Researcher: The target is a bacterial CoA-binding domain-containing protein: MENLVEDFLKQKRFAVAGSFRNESKYAYKILKTLIKKGYEVFPVNPRMSEVEGKACYKTISDIPYSVDVVNIVTPPLITEGILKECLQKGIKRVWLQPGAESEAAIKFCHDNDIKVIYSMCVMLESLKEERHL

The starting binder is a nanobody, numbered sequentially along its chain: QVQLVESGGGLVQPGGSLRLSCVASGFTLSSYNVNWFRQAPGKEREFVAGVNSNGGEIYYADSVKGRFTVSRDDAKNTVYLQMNSLKPEDTGVYYCKRSRAGSREYLWGQGTQVTVSS

Where do they meet?

Modeller: On a highly charged target surface: helical K84, L87, Q88, K107, H110, D111 and N112, loop residues K92 and D113, and strand residues R93 and K115. The nanobody uses both its CDR loops and its framework. All structures and binding effects here are predictions, not experimental findings. Each step modifies the template, meaning the best design so far.

Researcher: Binder N33, in CDR1, has no steady target contact. If we introduce N33Y, should we expect improvement?

Modeller: No, expect a steep decline. The complex has no reliable pose. Lost contacts cannot explain that, though the bulky ring may crowd its neighbours.

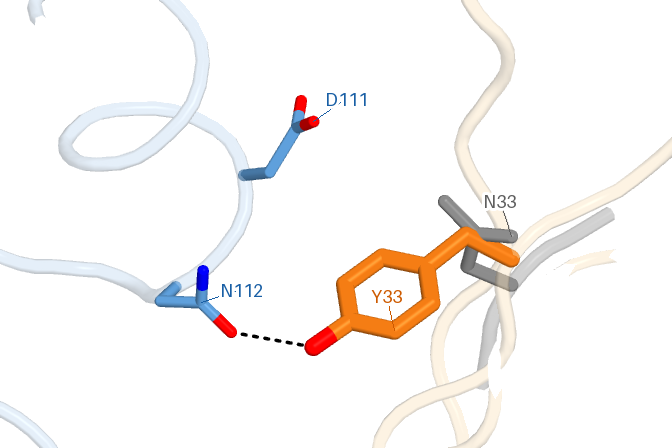
N33Y near target D111 and N112, with old side chains gray, new ones orange and target residues blue. Dashes in these pictures mark polar contacts in a single prediction; the text follows the consensus of the predictions, so the two can differ.

Researcher: In CDR2, Y59 rests against target K84 and L87. In CDR3, S99 meets target D111 and G102 grazes K107. Does Y59N+S99I+G102F do anything to binding?

Modeller: Yes, it strengthens predicted binding and becomes the template. N59 only brushes target L87 and Q88, I99 lies against D111, and F102 still grazes K107. Isoleucine may fill its space better than serine, but no substitution can be credited individually.

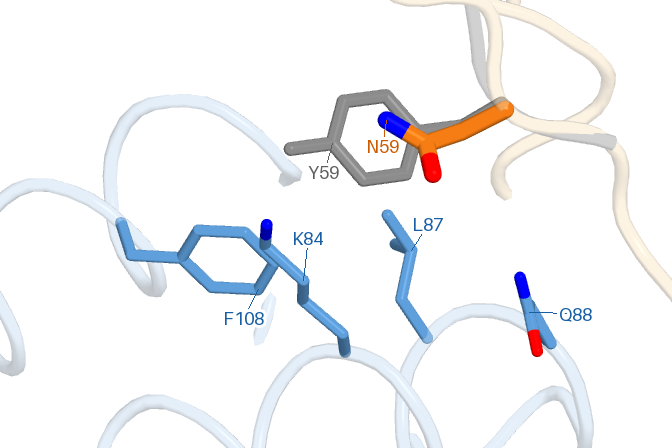
Y59N beside target K84, L87 and Q88.

Researcher: CDR1's N35 hydrogen-bonds to target N112 and the D111 backbone. I99 contacts target D111, while CDR3's R104 leans on and hydrogen-bonds to H110. Can N35I+I99K+R104K out-bind the template?

Modeller: No, it is predicted to fall far short, with no dependable placement. Isoleucine's side chain cannot make N35's hydrogen bonds, which is one possible cause.

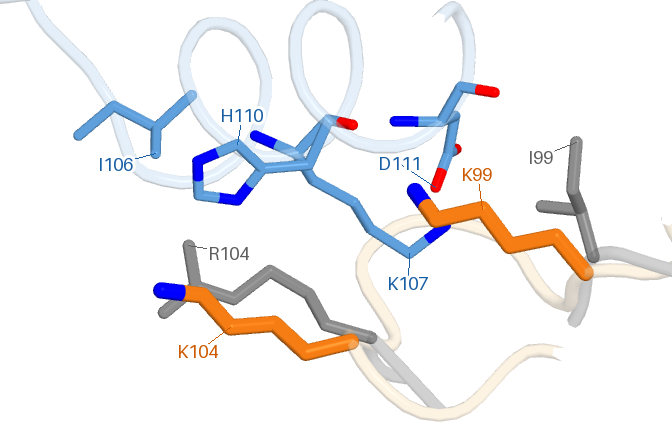
R104K and I99K overlaid on the template's pose, near target H110 and D111.

Researcher: CDR3's Y106 lies against target H110 and D111, hydrogen-bonding to the latter's side chain and backbone. Should I expect I99A+R104Y+Y106N, which also alters the other D111 and H110 partners just discussed, to change binding?

Modeller: Yes, much for the worse in the prediction. No convincing pose emerges. Shrinking positions 99 and 106 may leave target D111 poorly covered.

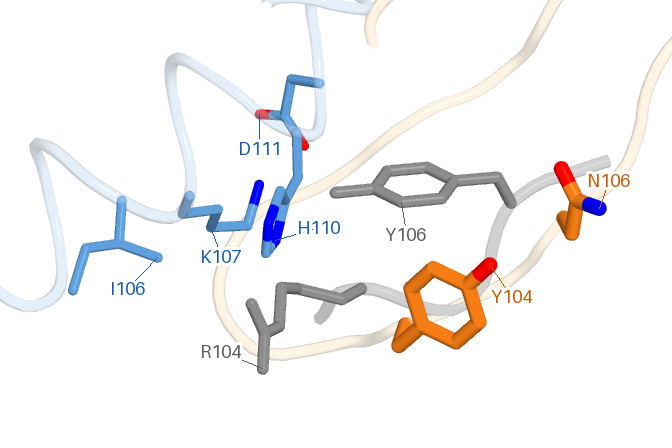
R104Y and Y106N overlaid on the template's pose, near target K107, H110 and D111.

Researcher: CDR2's E57 forms a salt bridge with target K84, CDR3's S103 skims K107 and D111, and R104 holds H110. Would E57W+S103E+R104E improve the binder?

Modeller: No, expect a large decline, with the pose left uncertain. Tryptophan cannot keep the salt bridge, and the added glutamates might repel target D111.

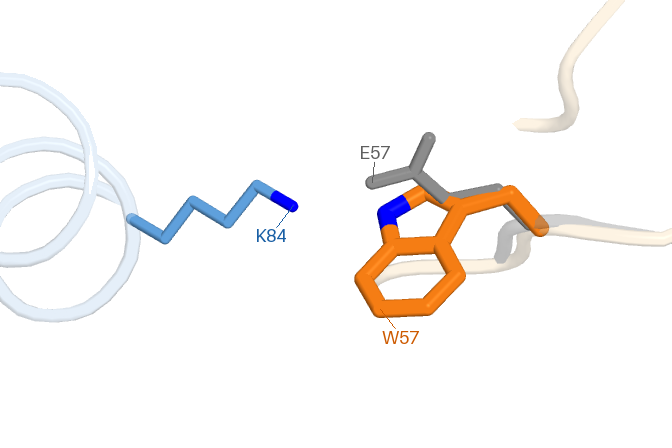
E57W overlaid on the template's pose, beside target K84.

Researcher: N35, R104 and Y106 all hydrogen-bond within the target's H110 to N112 stretch. Does N35Y+R104L+Y106R affect binding?

Modeller: Yes, it greatly weakens predicted binding, and no clear pose remains. Arginine could in principle pair with target D111, but reshaping so many polar partners probably spoils the fit.

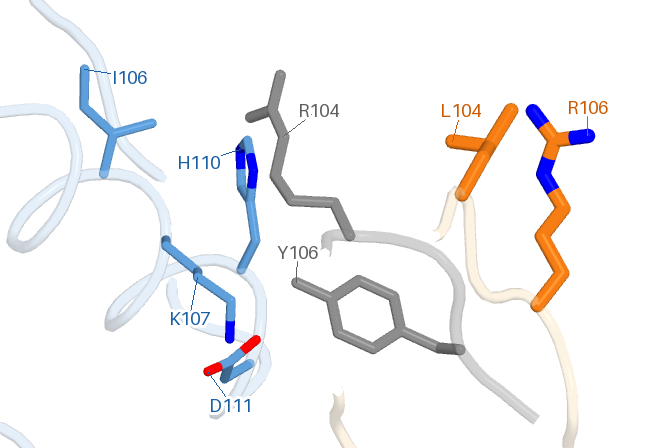
R104L and Y106R overlaid on the template's pose, near target H110 and D111.

Researcher: S103 only skims target K107 and D111. Can S103T alone out-bind the template?

Modeller: No, it falls far short in the prediction, without a trustworthy pose. Such light contacts don't explain this. Threonine keeps the hydroxyl, but its branching methyl group may disturb the loop's shape.

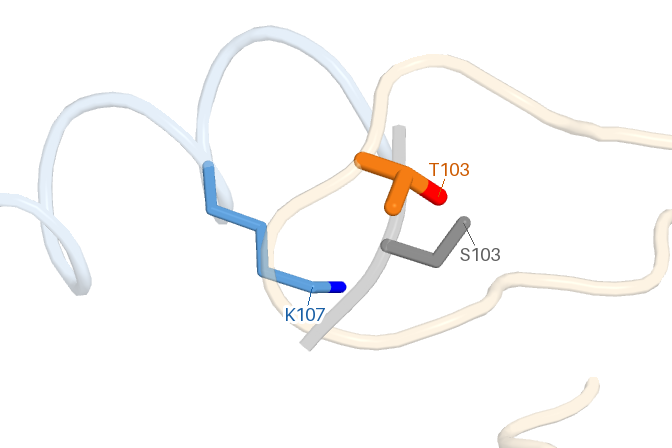
S103T beside target K107.

Researcher: I99 sits against target D111, while CDR3's A101 and F102 brush K107. Should I expect I99T+A101Y+F102D to leave binding intact?

Modeller: No, expect a change for the worse. The new residues keep similar contacts, but binder R104 stops packing against target H110, and Y106 loses its hydrogen bond to the D111 backbone. That suggests a shift elsewhere in CDR3.

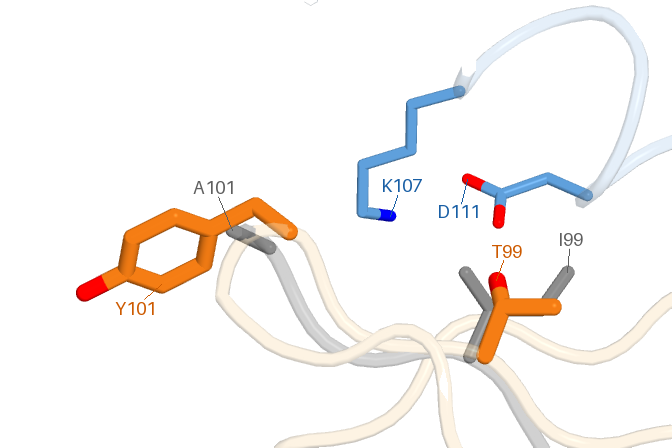
I99T and A101Y near target K107 and D111.

Researcher: A101 and S103 lightly touch target K107, with S103 also near D111, and Y106 engages H110 and D111. If we introduce A101Q+S103D+Y106T, should we expect improvement?

Modeller: No, expect a severe decline and no settled pose. Threonine probably lacks the tyrosine's reach, and position 103 already looks sensitive.

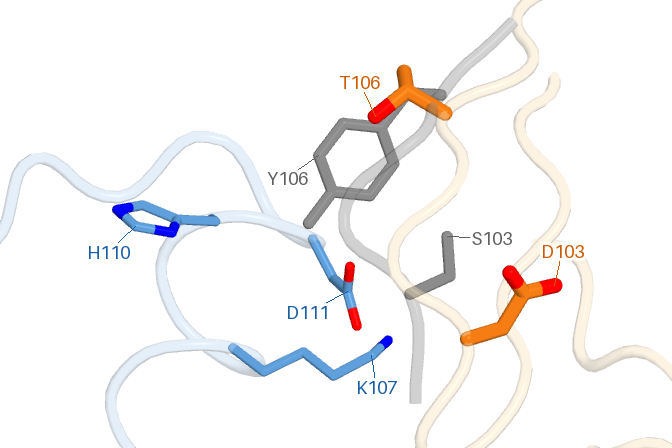
Y106T and S103D near target K107, H110 and D111.

Researcher: Y106 covers target H110 and D111 and hydrogen-bonds to D111. Does Y106H by itself do anything?

Modeller: Yes, it sharply weakens predicted binding, and the binder cannot be placed reliably. Histidine is aromatic and polar too, but shorter, so the position of tyrosine's hydroxyl probably matters.

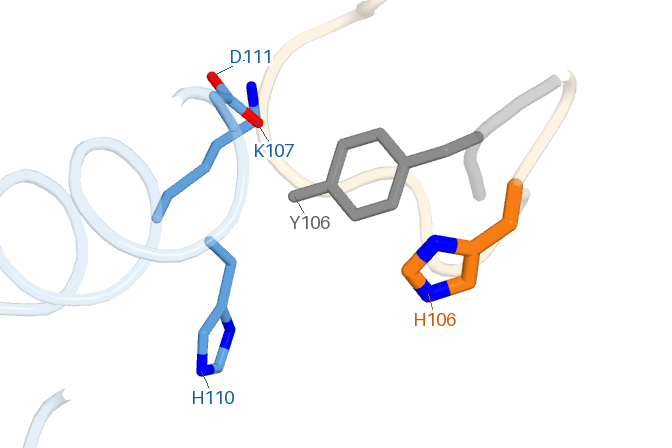
Y106H overlaid on the template's pose, near target H110 and D111.

Researcher: CDR3's R100 hydrogen-bonds through its backbone to target K107, which A101 and S103 graze. Can R100W+A101N+S103E out-bind the template?

Modeller: No, it is predicted to trail badly, with no credible pose. A backbone bond could survive substitution, so altered loop shape is a plausible cause.

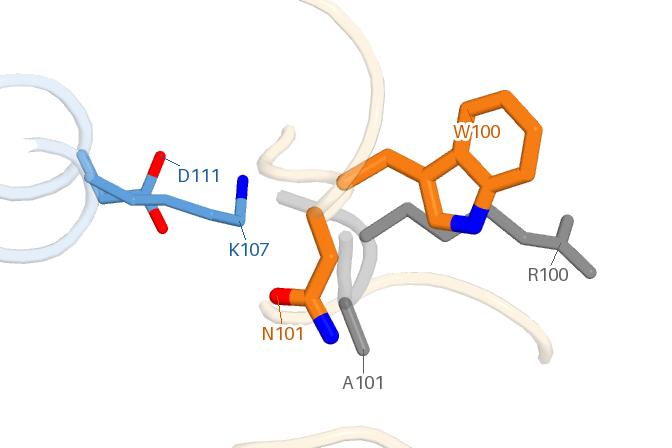
R100W and A101N near target K107 and D111.

Researcher: CDR3's K97 hydrogen-bonds to the backbone of target H110 and D111, N35 bonds to D111 and N112, and S103 skims K107 and D111. Should I expect N35Q+K97R+S103G to change binding?

Modeller: Yes, expect it to get much worse, with no firm pose. Glutamine and arginine keep similar chemistry but are longer, perhaps misplacing the hydrogen bonds. Glycine may also loosen the loop.

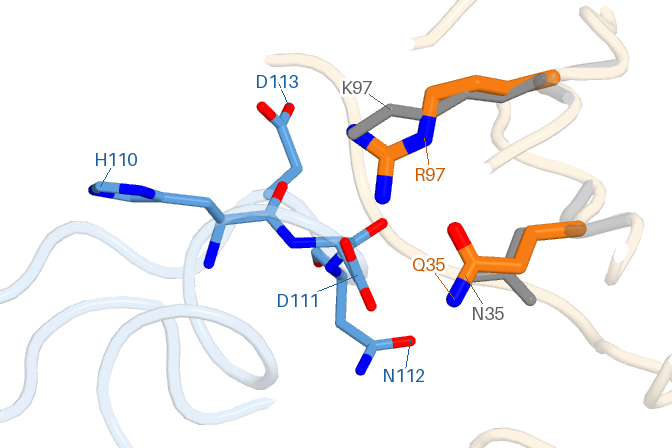
K97R and N35Q overlaid on the template's pose, near target H110, D111 and N112.

Researcher: R104 leans on target H110 and hydrogen-bonds to it. If we introduce R104Y alone, should we expect improvement?

Modeller: Yes, improvement is expected, and this becomes the template. Y104 gives up the hydrogen bond but lies against both target K107 and H110. Its ring probably suits the lysine's hydrocarbon stem and the histidine, while removing positive charge near K107. The earlier failure of I99A+R104Y+Y106N therefore points to its other substitutions.

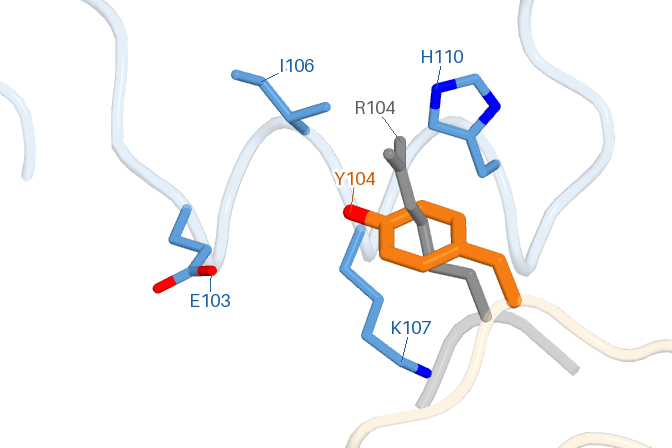
R104Y near target E103, I106, K107 and H110.

Researcher: I99 contacts target D111, A101 brushes K107, and Y104 now spans K107 and H110. Does I99S+A101S+Y104L do anything to binding?

Modeller: Yes, it weakens predicted binding greatly, leaving the pose unresolved. Leucine lacks the flat ring and serine offers less surface than isoleucine, so reduced packing is a reasonable guess.

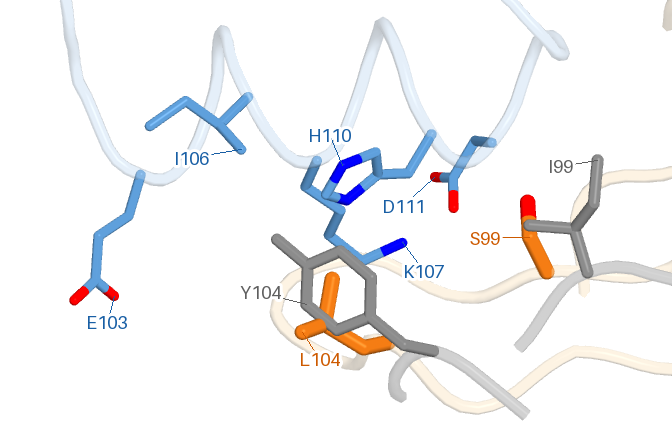
Y104L and I99S near target K107, H110 and D111.

Researcher: N35 hydrogen-bonds to target N112, R100's backbone bonds to K107, and F102 grazes K107. Can N35L+R100K+F102N out-bind the template?

Modeller: No, it is predicted to fall far short, again without a reliable pose. Leucine cannot keep the side-chain bond to target N112, though the CDR3 substitutions may contribute.

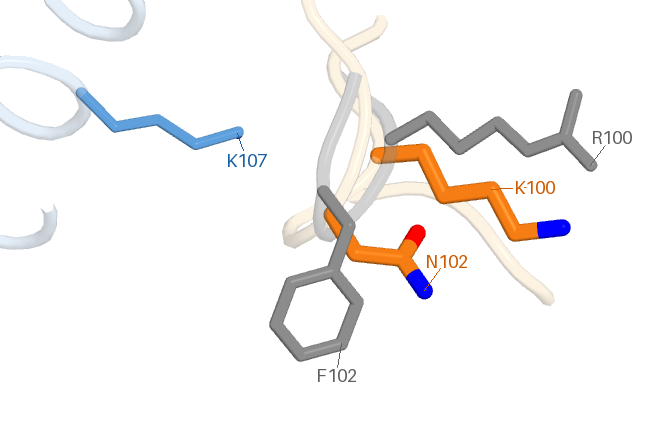
F102N and R100K overlaid on the template's pose, beside target K107.

Researcher: Which design is best overall?

Modeller: The one carrying Y59N+S99I+G102F+R104Y. It is predicted to bind far better than the start, with moderate confidence in its interface: QVQLVESGGGLVQPGGSLRLSCVASGFTLSSYNVNWFRQAPGKEREFVAGVNSNGGEINYADSVKGRFTVSRDDAKNTVYLQMNSLKPEDTGVYYCKRIRAFSYEYLWGQGTQVTVSS

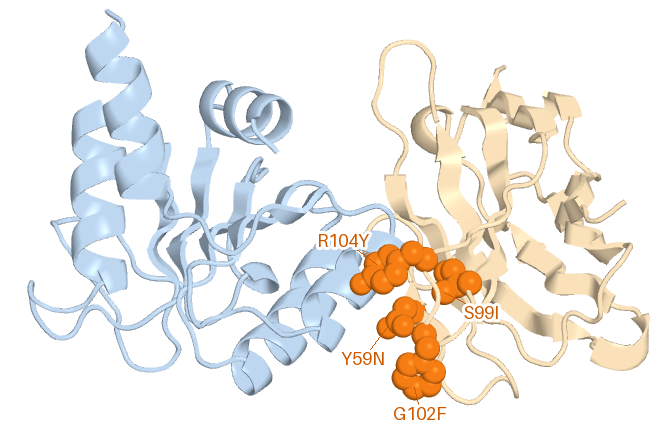
The final complex, with the target pale blue, the binder pale orange and side chains differing from the start as orange spheres.

Researcher: So what does this target want from a binder?

Modeller: The predictions favor tyrosines at binder positions 104 and 106, covering target K107, H110 and D111, with Y106 also hydrogen-bonding to D111. They favor keeping serine at 103, whose backbone, like R100's, bonds to target K107 in the final design. I99 against target D111, K97 bonding to the H110 and D111 backbone, and N35 bonding to N112 also look worth keeping, although none is changed in isolation.

Around that centre, binder E57 pairs with target K84, E44 with R93 and K115, and R45 with D113. Binder F37 and W108 rest on target D113, F47 on L87, and D62 on Q88. These complementary charges and packing contacts persist, but the framework ones are untested.

The predictions argue against tyrosine at binder position 33, threonine at 103 and histidine at 106. Avoid assuming that a similar side chain, or a position with little target contact, makes a substitution safe.